Researcher: The target is a bacterial GatB/YqeY domain-containing protein.

Target sequence: MKNALKSGDKARLGVLRMTLAQLKDERIRLQRELEDDDVIRILAKGVKSRRDSVESYRSGGREDLAEKETFEISVLEKYLPEQMSEDDIRAVVAEIVTQTGAASLKDMGRVMGPAMARLKGKADGKLVQNIVRSLLGG

Starting minibinder: SPPLPGGAKRILFDLLPILLLIAQIANEEDDPEERERYRASAEDLYAFLDENADRIRAGLSDEDRRRFDRAMAQARAALRRR

Structure prediction before any mutation:
Amino acid sequence: MKNALKSGDKARLGVLRMTLAQLKDERIRLQRELEDDDVIRILAKGVKSRRDSVESYRSGGREDLAEKETFEISVLEKYLPEQMSEDDIRAVVAEIVTQTGAASLKDMGRVMGPAMARLKGKADGKLVQNIVRSLLGG
Amino acid sequence: SPPLPGGAKRILFDLLPILLLIAQIANEEDDPEERERYRASAEDLYAFLDENADRIRAGLSDEDRRRFDRAMAQARAALRRR
Repeated sequence: MKNALKSGDKARLGVLRMTLAQLKDERIRLQRELEDDDVIRILAKGVKSRRDSVESYRSGGREDLAEKETFEISVLEKYLPEQMSEDDIRAVVAEIVTQTGAASLKDMGRVMGPAMARLKGKADGKLVQNIVRSLLGG
Repeated sequence: SPPLPGGAKRILFDLLPILLLIAQIANEEDDPEERERYRASAEDLYAFLDENADRIRAGLSDEDRRRFDRAMAQARAALRRR
């Protein structure tokens, strides 16, 4: 029988086949050809769903399943724009806080809109929200 | 014809080596049940690429079009031997 490389290729194929089926379904739903933003949206949604699963599996003590999800994330992220580090995201958010004059959690909406627009496709929305909340005192 | 989205083009070209690898594994697999599983996976991937071949080819440079056609022909030949 072939070795672990063969097993890793099977897992990668499975993730990419599922992704292509999702893109095909989206093309059918939209009744138009997909644009780059549509592909990015589908991939980012798949990554987000898997990150939620990693969090759930780890809190349940299932590191084996969390590792499987983490591998699948790495496959999908190859096709996304390079993701920003938490430090880089924090820097962008801090600039927006300064530019908007936001001072407290009541101002969160004034920061989140510009932050999500500027970080689209480059950062997890939950992580951005947590960073904004942290900088505004929450 | 409109160009392929950049992300979709990259996925398709990463799938071509996988298609060829799976077809090779199927031809070399001794266990008939595993062989058919690999063959079915390669046939599914091949059919998807073939169904979209005209659109894929229209969005490619001449060099990439030749790479695509060569990979598809190699995969079909490998699958026919079984």

Modeller: All structures here are predicted, and each binding outcome is computed from their interfaces rather than measured.

Researcher: What do S41W and D44F, in the binder's second helix, do?

Modeller: They are predicted to be damaging. Binder S41 only grazes target L13 and R17, while D44 forms a salt bridge with that arginine. The mutant has no reliable placement on the target, perhaps because of the lost charge or the added bulk. The starting design stays as the reference.

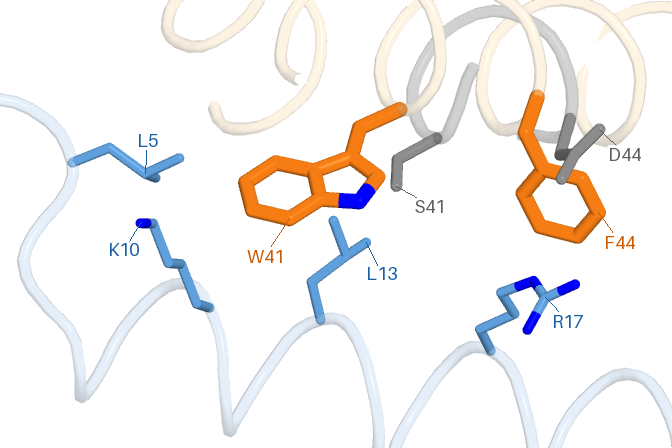
Binder changes S41W and D44F, with old side chains gray, new ones orange, and target L5, K10, L13 and R17 blue. Dashes in these pictures mark polar contacts in a single prediction; the text follows the consensus of the predictions, so the two can differ.

Researcher: And P5R in the binder's opening loop, with R55K in its second helix?

Modeller: Predicted binding is reduced. In the reference, P5 rests against target L34, E35, D36 and V39, and R55 pairs with target E33. Lysine keeps the positive charge, so replacing the compact proline may be the greater disturbance, but the mutant's position is too uncertain to tell.

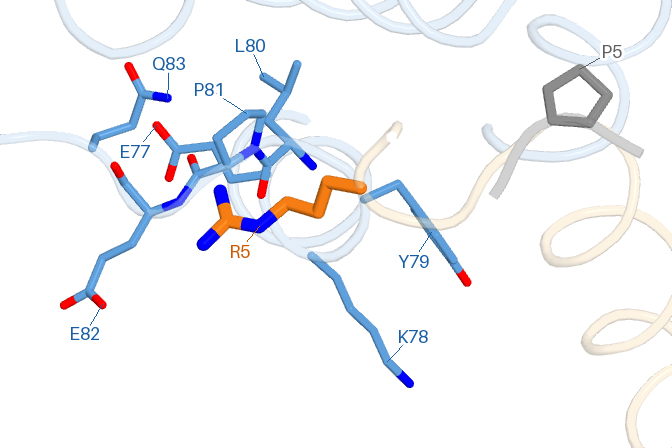
P5R overlaid on the reference pose, with target residues E77 through Q83.

Researcher: What about P5Y, with I22F in the first helix and F48M in the second?

Modeller: This combination is computed to be favorable and becomes the reference. Where I22 touched only target L13, the larger F22 also reaches D9 and K10. Y5 trades the proline's packing for a backbone hydrogen bond to target D36. M48 keeps the contact with target L20, though binder L15 loses it. The wider reach of F22 is a plausible source of the gain, but this mutant alone cannot establish that.

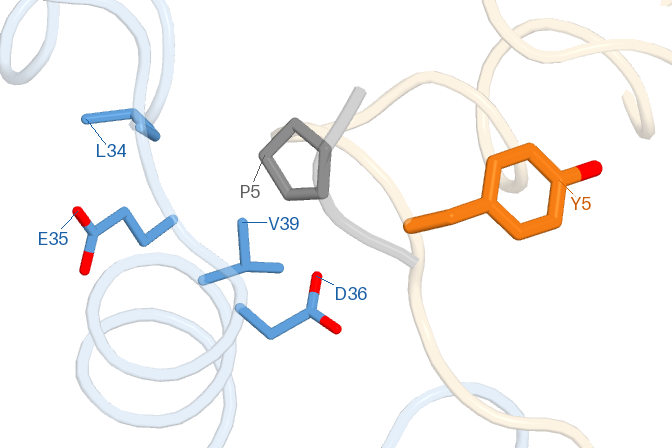
P5Y beside target L34, E35, D36 and V39.

Researcher: From there, how do I18L and F22I in the first helix fare?

Modeller: The predicted effect is strongly negative. Binder I18 and F22 both lie against target L13 in the reference, and no convincing complex emerges once they are replaced. Both replacements are still hydrophobic, which suggests that this patch is sensitive to side-chain size and shape.

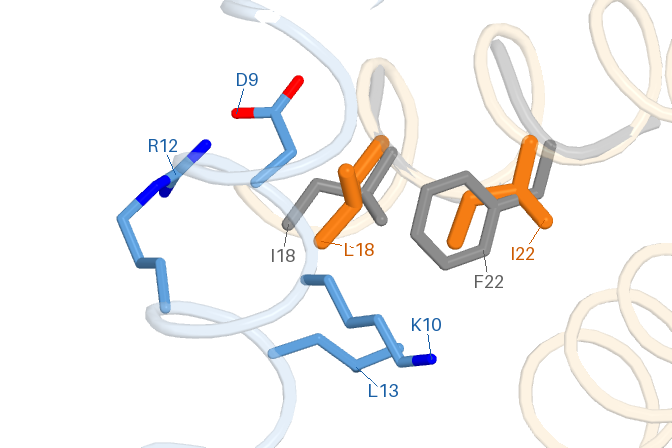
I18L and F22I overlaid on the reference pose, with target D9, K10, R12 and L13.

Researcher: Take L15M in the first helix, with D44H and Y46L in the second.

Modeller: That is computed to be unfavorable. M15 spreads across target L13, L16, R17 and L20, where L15 met only L16. Binder position 44 just brushes target R17 before and after, and position 46 has no lasting contact. Elsewhere, binder R10 loses its hydrogen bond to the target K78 backbone, and R55 leaves target R27. Those losses may outweigh the added packing.

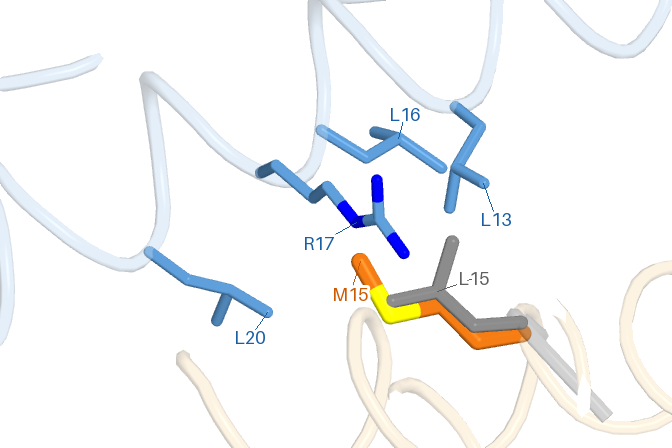
L15M among target L13, L16, R17 and L20.

Researcher: What happens with Y5P and M48F, which restore the starting residues?

Modeller: Predicted binding is greatly improved, and this mutant becomes the reference. P5 again nestles against target L34, E35, D36 and V39. F48 covers target R17, L20, A21 and K24, whereas methionine reached only L20. Binder P2 picks up target E33 and binder L15 adds target L13 and L20, though binder L12 loses L20. The rigid proline and broad aromatic ring probably fit these surfaces better, but their contributions cannot be separated. F22 is carried forward.

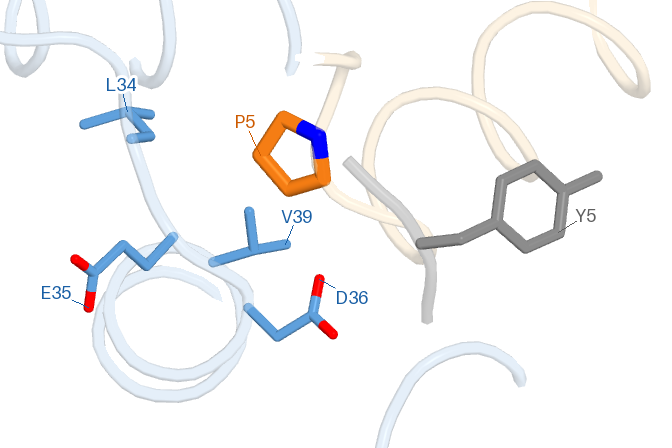
Y5P with target L34, E35, D36 and V39.

Researcher: How does L15M do alongside E43R in the second helix?

Modeller: The pair is predicted to be severely damaging. L15 sits on target L13, L16 and L20 in the reference, while binder E43 has no consistent partner on the target. The mutant cannot be placed with confidence. Methionine might fit the leucine patch less well, or the charge reversal might act indirectly; the contacts do not settle it.

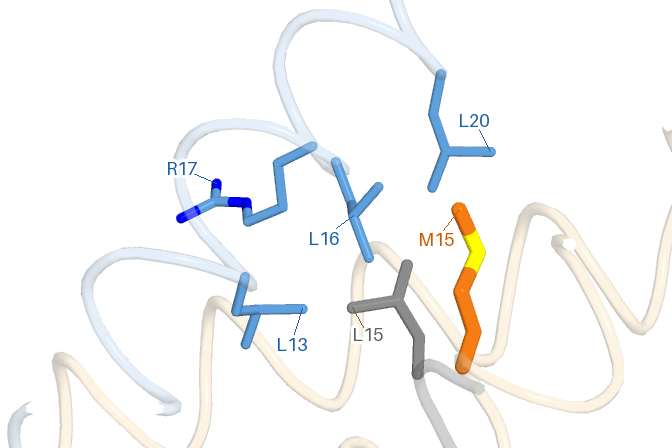
L15M near target L13, L16, R17 and L20.

Researcher: Suppose both helices receive aromatics: R10W, S41Y and R55W.

Modeller: The predicted effect is negative. W10 lies against target K78 and Y79 but lacks the arginine's hydrogen bond to the K78 backbone. Y41 gains contact with target K10. W55 packs against target L23, K24 and R27, giving up the salt bridge to E33, and binder F48 loses target K24. The new packing apparently does not repay what is lost.

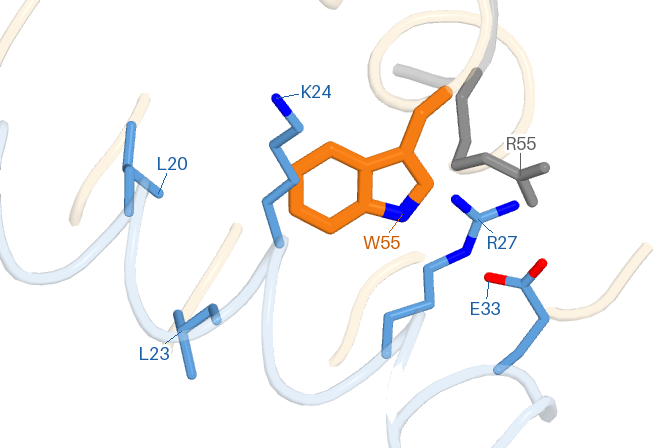
R55W with target L20, L23, K24, R27 and E33.

Researcher: And R10D with D14V, a turn apart on the first helix?

Modeller: Predicted binding is sharply reduced, with no dependable bound arrangement. In the reference, R10 bonds to the backbone of target K78, while D14 forms a salt bridge with that lysine and a hydrogen bond with target Y79. Valine's side chain can make neither of the aspartate's polar interactions, which may explain much of the drop.

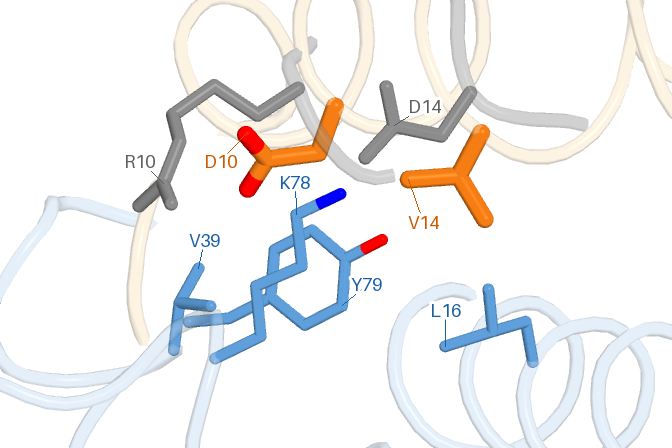
D14V and R10D overlaid on the reference pose, with target L16, V39, K78 and Y79.

Researcher: What comes of P5G in the loop, plus D44H and N52R in the second helix?

Modeller: They are computed to be highly unfavorable. The changes remove the proline ring from the patch around target L34, the acid paired with target R17, and the asparagine that hydrogen-bonds to target K24. Glycine could loosen the loop and arginine could repel that lysine, but there is no trustworthy pose to check either idea against.

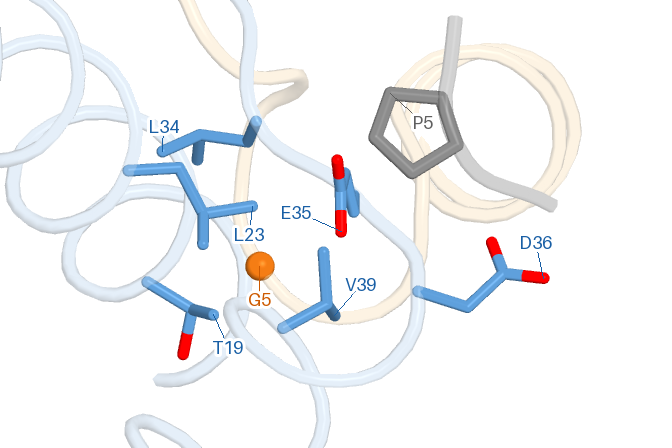
P5G overlaid on the reference pose, with target residues including L34, E35, D36 and V39.

Researcher: How about G6S, at the start of the first helix, with F48Y?

Modeller: These are predicted to be tolerated, leaving the reference in place. S6 keeps the hydrogen bond to target D36, which uses the binder's backbone and so need not require glycine. Y48 still covers target R17, L20 and K24, losing A21 but adding a hydrogen bond to the L20 backbone. Binder L45 and N52 lose target L13 and K24, respectively, so gains and losses may roughly cancel.

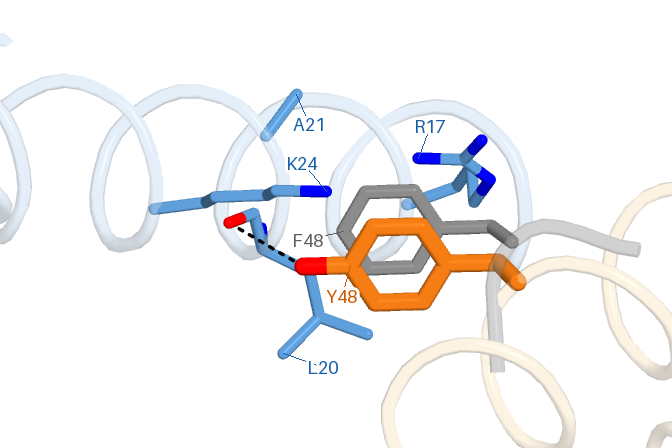
F48Y beside target R17, L20, A21 and K24.

Researcher: What do P5M and G7Y do where the loop meets the first helix?

Modeller: Their predicted effect is very negative, and the binding geometry is left unresolved. The reference's G7 lies at the edge of contact with target V39 and Y79, where a tyrosine might not have room. Losing the proline's fit against target L34 through D36 and V39 could matter as much.

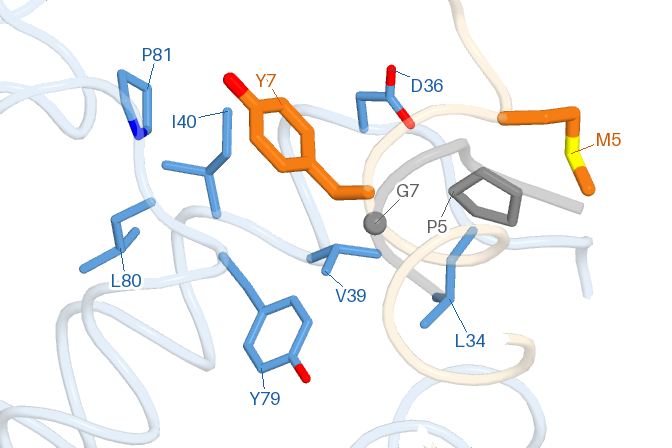
G7Y and P5M with target residues including L34, D36, V39 and Y79.

Researcher: Consider L15M and D44H together with N52P.

Modeller: This mutant is predicted to be damaging. M15 adds target R17 to the leucine's contacts, but H44 offers that arginine a hydrogen bond in place of a salt bridge. P52 loses the asparagine's hold on target K24, and binder F48 loses target A21 and K24. Proline may also distort the second helix, since it lacks a backbone hydrogen-bond donor.

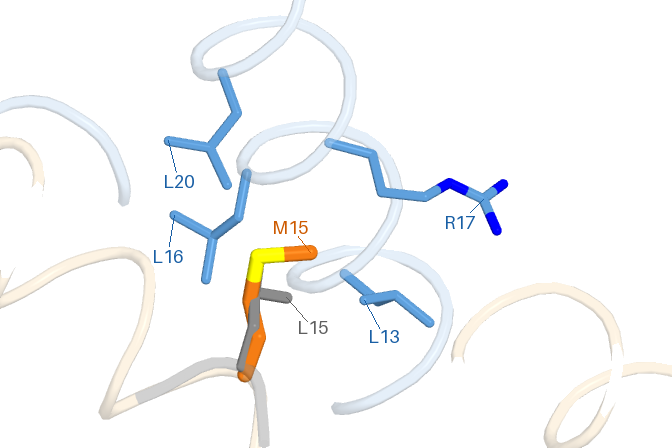
L15M with target L13, L16, R17 and L20.

Researcher: What is the result of I18R with F22I?

Modeller: It is computed to be very unfavorable. In the reference, I18 lies on target R12 and L13, and F22 on target D9, K10 and L13. The mutant docks differently: R18 hydrogen-bonds to target S49 and S53 and pairs with E69, close to the like-charged R50, while I22 meets target M18. A positive charge beside target R12, together with the missing ring, plausibly disfavors the original site.

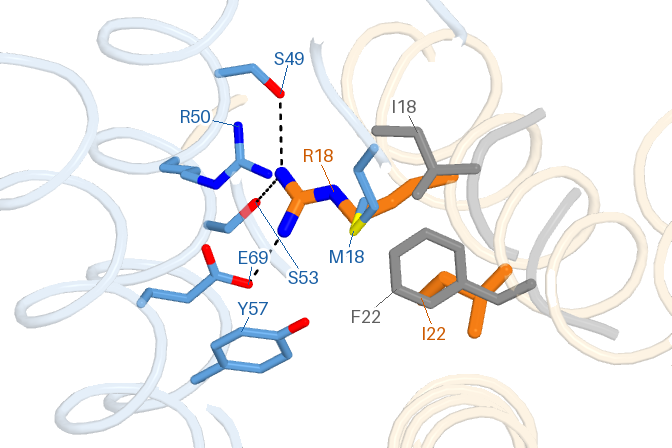
I18R and F22I with the reference binder overlaid on the mutant's pose, near target M18, S49, R50, S53 and E69.

Researcher: And P2K in the opening loop, combined with I18H and F48D?

Modeller: Predicted binding is greatly reduced. K2 only skims target E33, where proline packed, and H18 keeps target L13 but loses R12. D48 hardly reaches target R17 and abandons the rest of the phenylalanine's patch. Binder L15 and L45 also lose target L13, and N52 loses its hydrogen bond to target K24. Stripping hydrophobic packing from both helices is the likely cost.

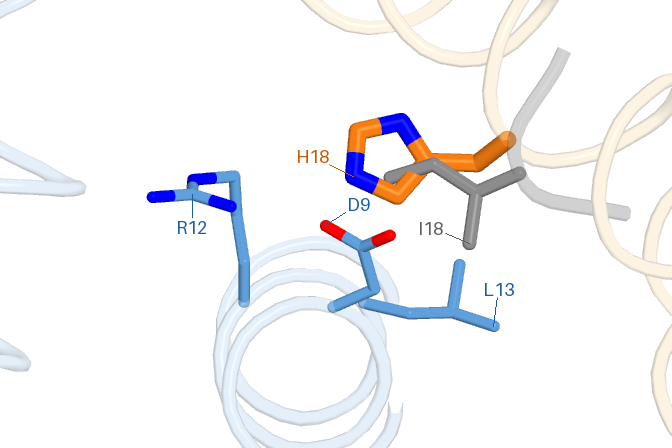
I18H beside target D9, R12 and L13.

Researcher: What if L15M is paired with D44Q?

Modeller: The predicted effect is strongly negative. M15 again touches target R17 as well as L13, L16 and L20. Neutral Q44 replaces the salt bridge to target R17 with a hydrogen bond, and binder F48 slips away from target R17 and K24. Either the lost charge or crowding by methionine could be responsible.

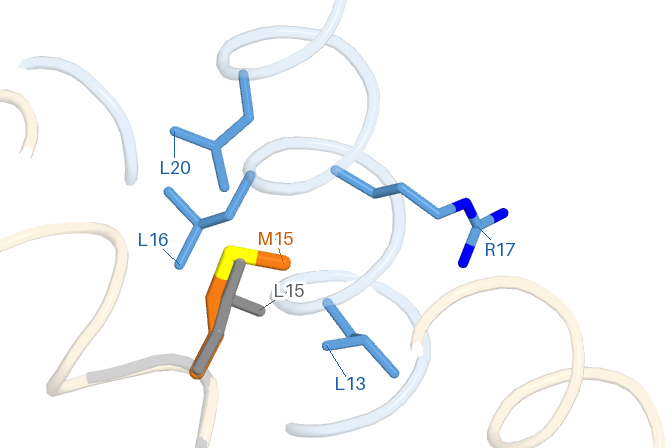
L15M shown against target L13, L16, R17 and L20.

Researcher: How do R10D and L21N in the first helix, with R55H in the second, compare?

Modeller: Predicted binding is essentially unchanged, so the reference stands. D10 still touches target Y79 without the bond to the K78 backbone, and binder position 21 remains marginal to target D9. H55 loses the salt bridge to target E33 but hydrogen-bonds to target R27, perhaps compensating by easing repulsion between the two arginines. Because R10D is tolerated here, D14V looks the likelier cause of the drop when those changes were paired.

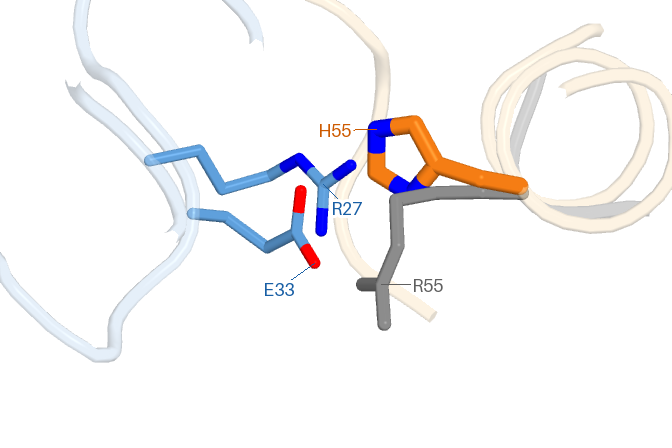
R55H with target R27 and E33.

Researcher: Which design is best overall?

Modeller: The reference obtained after Y5P and M48F: SPPLPGGAKRILFDLLPILLLFAQIANEEDDPEERERYRASAEDLYAFLDENADRIRAGLSDEDRRRFDRAMAQARAALRRR

It differs from the start only by I22F, so that change accounts for its greatly improved predicted binding over the starting design. Its interface is modelled with confidence.

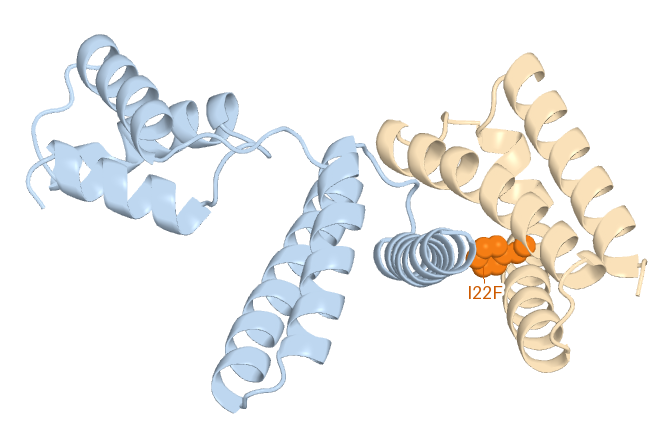
The whole final complex, with the target pale blue, the binder pale orange and the I22F side chain as orange spheres.

Researcher: What does this target want from a binder?

Modeller: The predictions favor a hydrophobic face, with binder I11, L15 and I18 over the strip formed by target L13, L16 and L20. The clearest preference is for phenylalanine over isoleucine at binder position 22, reaching target D9, K10 and L13. Proline at binder position 5 and an aromatic ring at 48 are favored together, the first near target L34 through V39 and the second across target R17, L20 and K24. Tyrosine is tolerated at 48.

Around that core, the predictions favor acids at binder positions 14 and 44, facing target K78 and R17, although neither was changed alone. Binder positions 6, 10, 21 and 55 accept some substitutions. Combinations that put polar residues at 18 and 48, bulk at 7 or proline at 52 are disfavored, as is every mutant containing L15M, even where the methionine touches more of the target.